Scientist: What surface does this antibody Fv cover on its target, an AsnC-like helix-turn-helix protein from Hyphomicrobiales?

The target, possibly one domain of the protein: MEFRYHPVRVRETREGTRFRIGRLTAIYSGDAEDVSHLVDRTYDYASPRELRWHLAERFAMPVAAVTLSGL

The starting antibody: VH: QVQLVQSGAEVKKPGSSVKVSCKASGGTFSDANYSWVRQAPGQGLEYLGYILALFGNTNYNEKFKGRVTITADKSTSTAYMELSSLRSEDTAVYYCARSEVGPRNPTGPFGVWGQGTMVTVSS VL: DVVMTQSPLSLPVTLGQPASISCRSSQSLDDEMIFRSLNWFQQRPGQSPRRLIYKVSNRSSGVPDRFSGSGSGTDFTLKISRVEAEDVGVYYCMQDLDGLATFGQGTKLEIK

Backbone model:
């Protein structure tokens, strides 16, 4: 399953780029659905890897089944 | 509050199929996964699999792969579990359970359970 | 395949006394970045299961504070500080690693 995210409040730190989710879209079987209400948009993600693990938990999926695309 | 109401008890013959329904009320049906768990008489809990209602994707316990089908109908807020090629050892109470998806509290699995559906497989 | 092993399988307890149930996993539940955790369920006689504890130690809404969960790695514990008559039933631990659930065998709690 693919998720597309729009990062907001992007900040560069010594540990890397931090961001929040402005919008999140899930893509499954060719359909796209806005799922922004299903994540905590006030959370400061430390990496896309952390986001991938959060989505795997939120949707009860194996992390290997989660594909991310940033914009 | 979300409630899960399951279909009534069934008596089936070996080799047939059963389809159990689980109707959700009092919440957003699509913002959850719906899991199926069974319990044979005097035995523990055994997991069958789930469906994520939002996308219709499923994941099944390998033990039941090929015999179990889990579906969801958004228009009626109902999840279904179908078990085919029934055997006497499939005699059990079948439960549906709801796991909320999203940032709401709490985020843990199986927060709401149905009342259970007895399926008896006998000759 | 994660195997969950409970002990004891039968737990007779005097009313008002503490009870402790152990759950052991065949693999560590701590080594993931996020949220792969142990849960506890109660099944009273003739009833559906009810979630007591999620993510090791978080009580579900409406669960009395006499129930607590703890543990890490492969070893987890459910404690009841003072057993009441309504606590009779079977208790199950469960892991939900990779979104597939595995239950322990259950622990039957009885008042002696």
């Amino acid at each position: 399953m693919e998720f597309r995210y729009h990062p907001v409040r992007v900040r560069e730190t010594r540990e890397g780029t931090r961001f929040r989710i402005g919008r999140l879209t899930a893509i499954y079987s060719g359909d796209a659905e806005d799922v922004s209400h299903l994540v905590d948009r006030t959370y400061d993600y430390a990496s896309p890897r952390e986001l991938r693990w959060h989505l795997a938990e939120r949707f009860a999926m194996p992390v290997a089944a989660v594909t991310l695309s940033g914009l | 509050q979300v409630q899960l109401v399951q279909s009534g008890a069934e008596v089936k013959k070996p080799g047939s199929s059963v389809k159990v329904s689980c109707k959700a009320s009092g919440g957003t049906f699509s913002d959850a996964n719906y899991s199926w768990v069974r319990q044979a008489p005097g035995q523990g809990l055994e997991y069958l699999g789930y469906i994520l209602a939002l996308f219709g994707n499923t994941n099944y316990n390998e033990k039941f792969k090929g015999r179990v089908t889990i579906t969801a109908d958004k228009s009626t807020s109902t999840a279904y579990m179908e078990l085919s090629s029934l055997r006497s050892e499939d005699t059990a109470v079948y439960y549906c359970a709801r796991s909320e998806v999203g940032p709401r509290n709490p985020t843990g699995p199986f927060g709401v359970w149905g009342q259970g559906t007895m399926v008896t497989v006998s000759s | 395949d994660v195997v969950m092993t409970q002990s004891p399988l039968s737990l007779p307890v005097t009313l008002g006394q503490p009870a402790s149930i152990s759950c052991r996993s065949s693999q560590s539940l701590d080594d993931e970045m996020i949220f792969r955790s142990l849960n506890w369920f109660q099944q009273r006689p003739g009833q559906s299961p009810r979630r007591l504890i999620y993510k090791v130690s978080n009580r579900s809404s409406g669960v009395p504070d006499r129930f607590s969960g703890s543990g890490s790695g492969t070893d987890f514990t459910l404690k009841i500080s003072r057993v009441e008559a309504e606590d009779v039933g079977v208790y199950y631990c469960m892991q939900d690693l990779d979104g597939l659930a595995t239950f322990g065998q259950g622990t039957k709690l009885e008042i002696k």

Colleague: It covers a helical stretch from Arg49 to Phe59, the following loop, a patch around Leu38, and strand residues including Met1, Tyr28 and Glu33. All structures and binding effects here are computed, not measured. Numbering is sequential along each chain, and I call antibody residues heavy or light.

Scientist: The first round is heavy V101Q, in CDR-H3, where valine rests against target Arg58 and Phe59. Tighter, looser or the same?

Colleague: Looser, by prediction. The variant cannot be placed reliably, so I can only infer that a polar amide suits this spot less than compact, nonpolar valine. The start remains the parent sequence, our best so far.

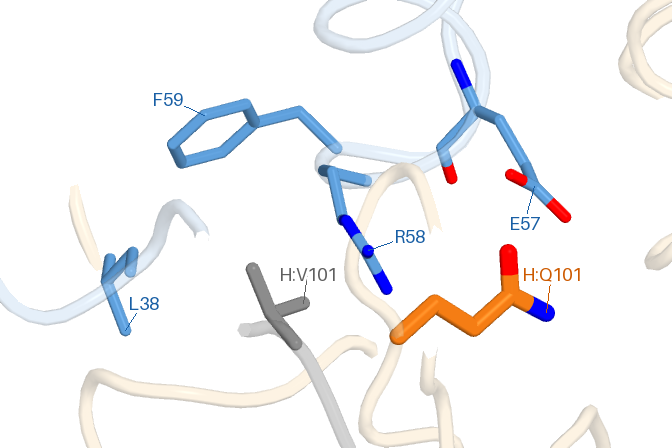
Heavy V101Q is laid onto the earlier pose near target Leu38, Glu57, Arg58 and Phe59, with the old side chain gray, the new one orange and target residues blue. Here and below, any dashes link polar atoms that lie close in one sampled model; only those that persist from model to model count as bonds in the text.

Scientist: In heavy T107R/light D98N, the threonine has no consistent partner and the aspartate grazes target Met61 and Pro62. Should I prioritize the pair?

Colleague: Yes, predicted binding rises, and both enter the parent sequence. Light Asn98 settles against target Pro62 and heavy Phe55 reaches target Ile27, while heavy Arg107 has no stable contact in this model. Losing a charge may help light 98 approach the proline, but neither mutation can be credited alone.

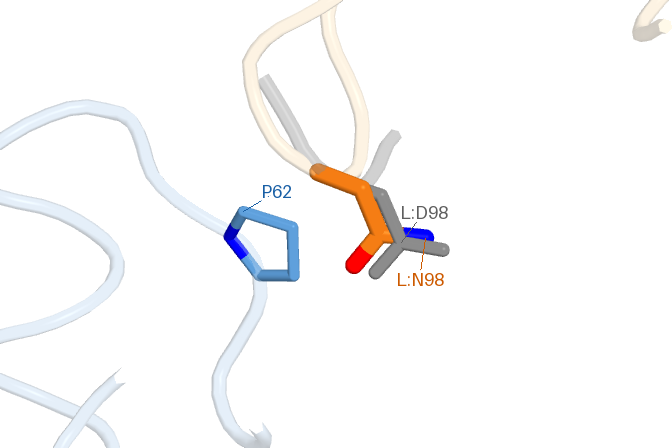
Light D98N is shown with target Pro62.

Scientist: Heavy Val101 now touches target Leu38 as well as Arg58 and Phe59. Is binding impaired by heavy V101Q in this background?

Colleague: Yes, it is predicted to be impaired. Glutamine keeps target Arg58 and Phe59 but misses Leu38, and light Asn98 loses target Pro62. Valine stays, probably being the better match for this hydrophobic patch.

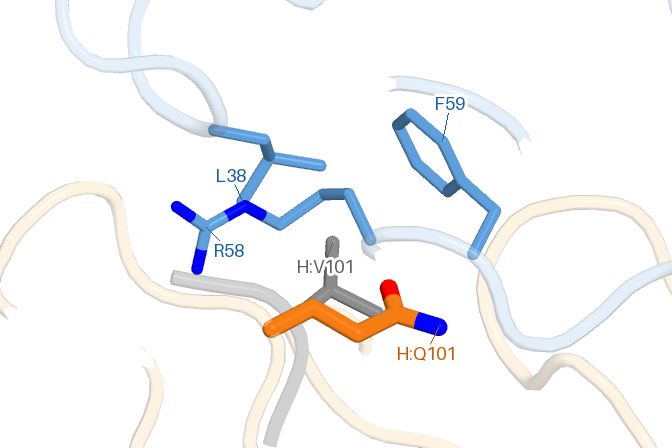
Heavy V101Q is shown with target Leu38, Arg58 and Phe59.

Scientist: Heavy Leu52, in CDR-H2, lies against target Met1 and Phe59. Does L52A hurt binding?

Colleague: Yes, it hurts predicted binding badly, and is dropped. No trustworthy pose emerges, but alanine is presumably too short to reach those nonpolar side chains.

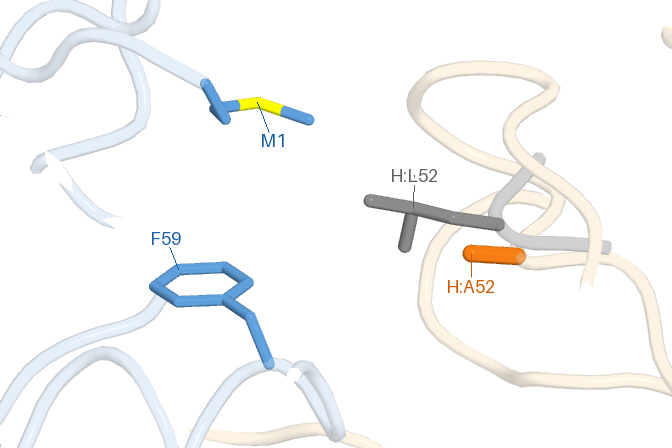
Heavy L52A is shown with target Met1 and Phe59.

Scientist: Light Ser37, in CDR-L1, makes no lasting target contact. What is the verdict on S37Y?

Colleague: Tighter in the prediction, so it joins the parent sequence. Tyrosine lies against target Glu57. Light Asp31 also gains target Trp53, and light Glu32 forms a salt bridge with target Arg49. The larger side chain may fill a gap and seat the loop along the helix.

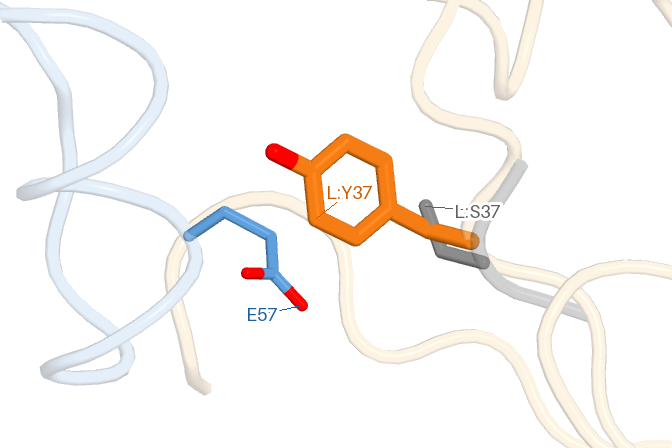
Light S37Y is shown with target Glu57.

Scientist: Heavy Leu52 touches target Phe59 in this parent sequence. Is L52F worth prioritizing?

Colleague: Yes, computed binding rises, and it carries forward. Phenylalanine meets both target Met1 and Phe59, although heavy Phe55 loses target Ile27. A broad ring likely fills this hydrophobic space better, consistent with alanine's poor showing.

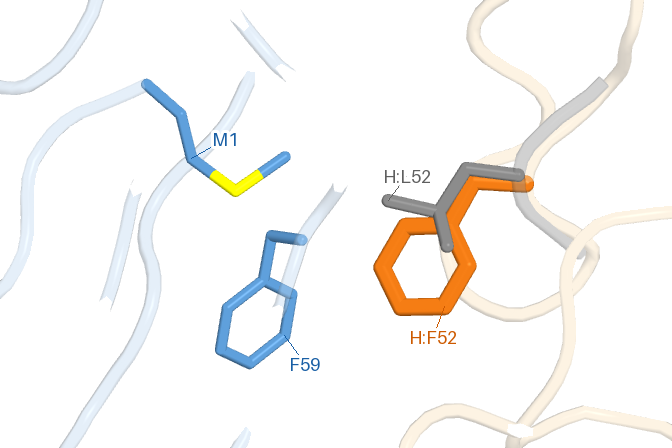
Heavy L52F is shown with target Met1 and Phe59.

Scientist: Light Asn98, in CDR-L3, sits against target Pro62. Does N98V impair binding?

Colleague: Yes, severely in the prediction, so asparagine stays. Valine holds no regular contact, and the heavy chain's contacts shift. Heavy Phe52, Phe55 and Pro103 lose target Met1, Asp31 and Leu38, respectively, while heavy Tyr50 gains packing against target Ala60 and heavy Phe55 gains target Val35 and Phe59. Valine branches close to the backbone, which may fit this loop poorly.

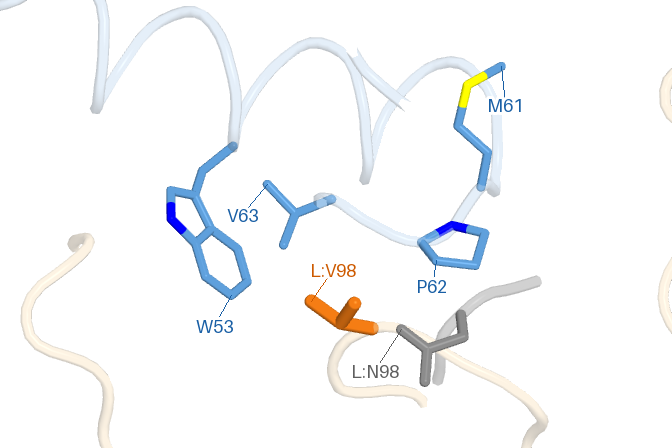
Light N98V is shown with target Trp53, Met61, Pro62 and Val63.

Scientist: Light Phe35 touches target His54 and Glu57, and light Tyr37 also touches that glutamate. Does F35H/Y37M hurt?

Colleague: Yes, modelled binding weakens, and neither is kept. Light Met37 still meets target Glu57, but light His35 only brushes it. Heavy Arg107, which by now has a salt bridge to target Glu57 and packing against Arg58, loses both. Target Trp53 trades light Glu32 for light Ile34. Reduced aromatic coverage of the helix may be responsible, though this round cannot separate the mutations.

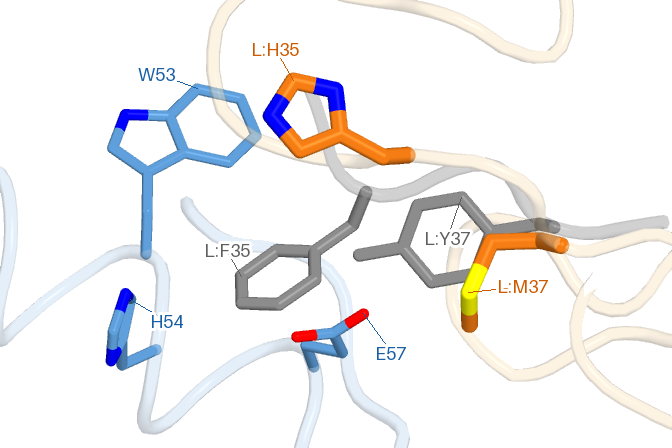
Light F35H/Y37M is shown with target Trp53, His54 and Glu57.

Scientist: Heavy F52N replaces the ring touching target Met1 and Phe59. Tighter, looser or unchanged?

Colleague: Far looser, as predicted, so phenylalanine stays. There is no dependable pose to inspect. Taken with the alanine and leucine results, this suggests that the position needs hydrophobic bulk, which asparagine lacks.

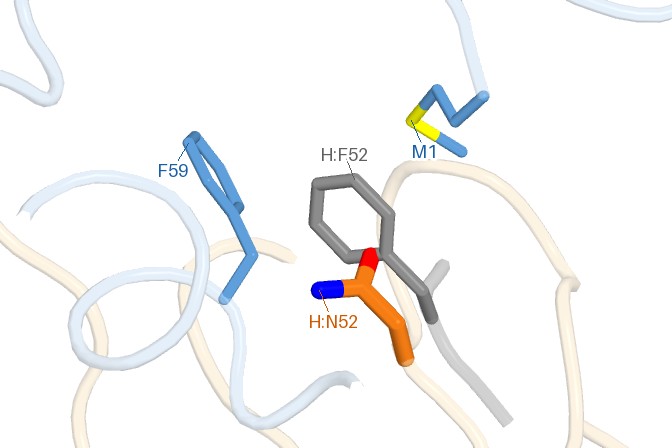
Heavy F52N is shown with target Met1 and Phe59.

Scientist: Should I prioritize light F35R, replacing the ring against target His54 and Glu57?

Colleague: No, set it aside, because expected binding falls. Arginine finds no steady partner, and heavy Arg107 loses its salt bridge to target Glu57. An opposite charge nearby does not guarantee pairing, and a flexible chain probably cannot replace the ring's flat surface.

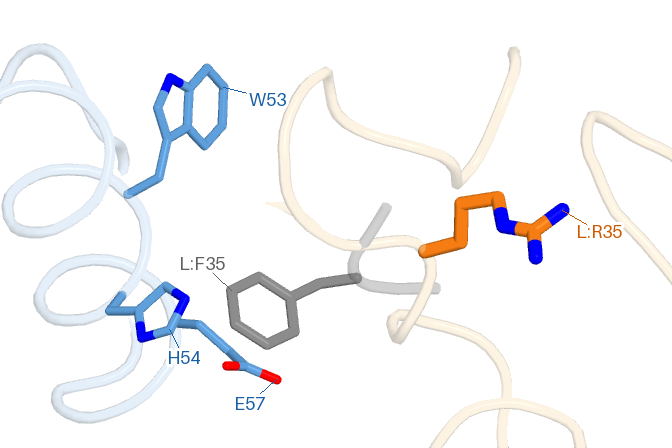
Light F35R is shown with target Trp53, His54 and Glu57.

Scientist: Is binding impaired by light F35Q, which swaps that same ring beside target His54 and Glu57 for a neutral amide?

Colleague: Yes, predicted binding is impaired, and the parent sequence stands. Glutamine also fails to hold a contact, with no other contact changing. That points to loss of the ring itself as the likely cost.

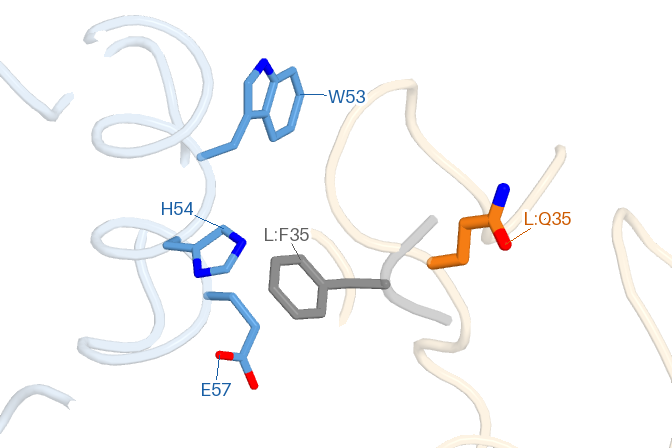
Light F35Q is shown with target Trp53, His54 and Glu57.

Scientist: Light Tyr37 leans on target Glu57. Does Y37E hurt binding?

Colleague: Yes, the computed loss is large, so tyrosine stays. The new glutamate makes no consistent contact. Heavy Phe52, heavy Pro103 and light Asp31 lose target Met1, Val39 and Trp53, respectively, though heavy Tyr50 gains packing against target Ala60. Repulsion from target Glu57 plausibly adds to the cost of removing the ring.

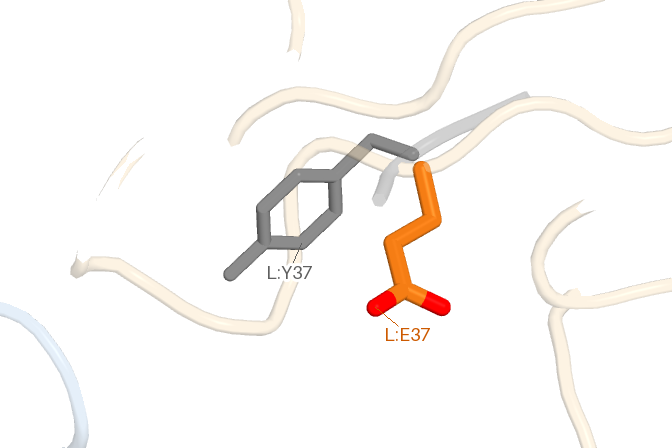
Light Y37E is shown with the old binder laid onto the new pose and no target residue close enough to draw.

Scientist: Heavy Phe55, in CDR-H2, spans target Met1, Ala26, Tyr28, Asp31 and Glu33. Your verdict on F55V?

Colleague: Tighter, by prediction, and it becomes the parent sequence. Valine keeps target Met1, Tyr28 and Glu33. Heavy Phe52 exchanges target Met1 for Leu38, while heavy Asn57 picks up that methionine. The smaller residue touches less itself, but may let its neighbours settle better.

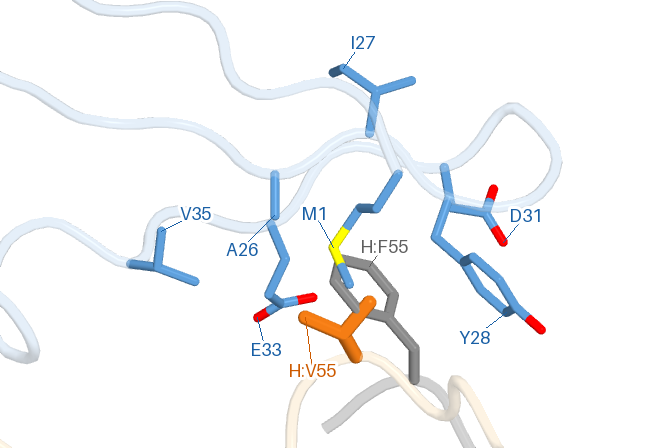
Heavy F55V is shown with target residues including Met1, Ala26, Tyr28, Asp31 and Glu33.

Scientist: Heavy Pro103, in CDR-H3, rests on target Leu38 and Val39. Should P103L be a priority?

Colleague: No, predicted binding falls sharply, so proline stays. Leucine touches target Val39 and Asp40 and makes a backbone-to-backbone hydrogen bond with Leu38, while heavy Lys74 gains a salt bridge to target Glu33. However, heavy Gly102 loses its hydrogen bond to target Arg58, and heavy Arg107 leaves both its partner, target Glu57, and the like charge of Arg58. Proline's rigidity probably holds the loop in a shape worth more than the new contacts.

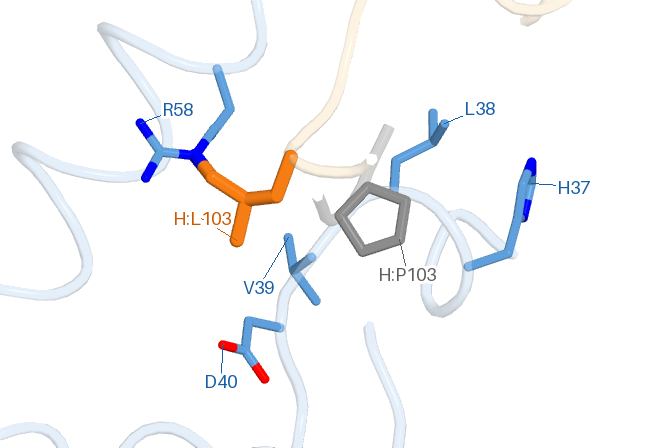
Heavy P103L is shown with target His37, Leu38, Val39, Asp40 and Arg58.

Scientist: Heavy Gly102 makes that backbone hydrogen bond to target Arg58. Is binding impaired by G102I?

Colleague: Yes, greatly in the prediction, so glycine stays. Isoleucine has no persistent contact, and heavy Arg107 again loses its salt bridge to target Glu57 and its closeness to Arg58. The loop may need glycine's small size or its access to unusual backbone angles.

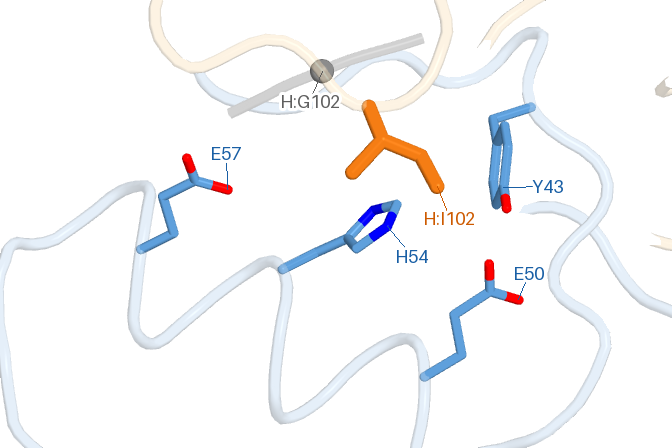
Heavy G102I is shown with the old binder laid onto the new pose, near target Tyr43, Glu50, His54 and Glu57.

Scientist: Which design comes out best overall?

Colleague: The one carrying heavy L52F/F55V/T107R and light S37Y/D98N. It is predicted to bind far better than the start, and its interface is modelled with confidence.

Its sequence: VH: QVQLVQSGAEVKKPGSSVKVSCKASGGTFSDANYSWVRQAPGQGLEYLGYIFALVGNTNYNEKFKGRVTITADKSTSTAYMELSSLRSEDTAVYYCARSEVGPRNPRGPFGVWGQGTMVTVSS VL: DVVMTQSPLSLPVTLGQPASISCRSSQSLDDEMIFRYLNWFQQRPGQSPRRLIYKVSNRSSGVPDRFSGSGSGTDFTLKISRVEAEDVGVYYCMQDLNGLATFGQGTKLEIK

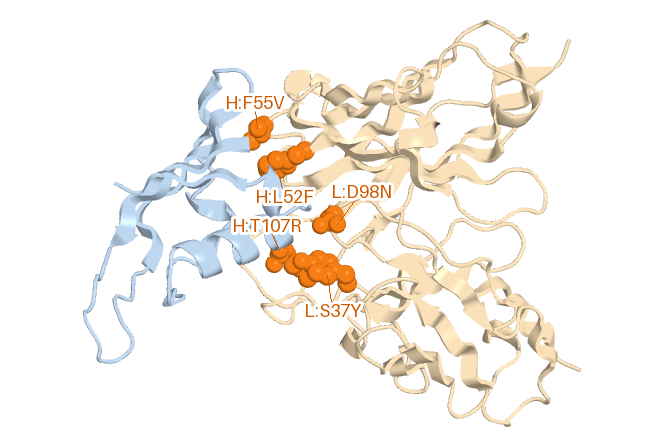
The whole final complex has the target pale blue, the binder pale orange and side chains that differ from the start as orange spheres.

Scientist: So what does this target want from a binder?

Colleague: Around target Leu38 and Phe59, the predictions favor nonpolar packing, with phenylalanine at heavy 52 and valine at heavy 101. Against the strands, they prefer compact valine to phenylalanine at heavy 55. They also favor heavy Gly102 and Pro103, probably for loop shape.

Along the target helix bearing Trp53 and Glu57, they favor the aromatic rings of light Phe35 and Tyr37. The best model adds salt bridges from light Lys55 and heavy Arg107 to target Glu57, and from light Glu32 to target Arg49, though their separate worth is untested. Beside target Pro62, asparagine is preferred to valine at light 98.

The predictions disfavor small or polar residues at heavy 52, glutamine at heavy 101, bulky replacements at heavy 102 and 103, flexible polar chains at light 35, and a negative charge at light 37.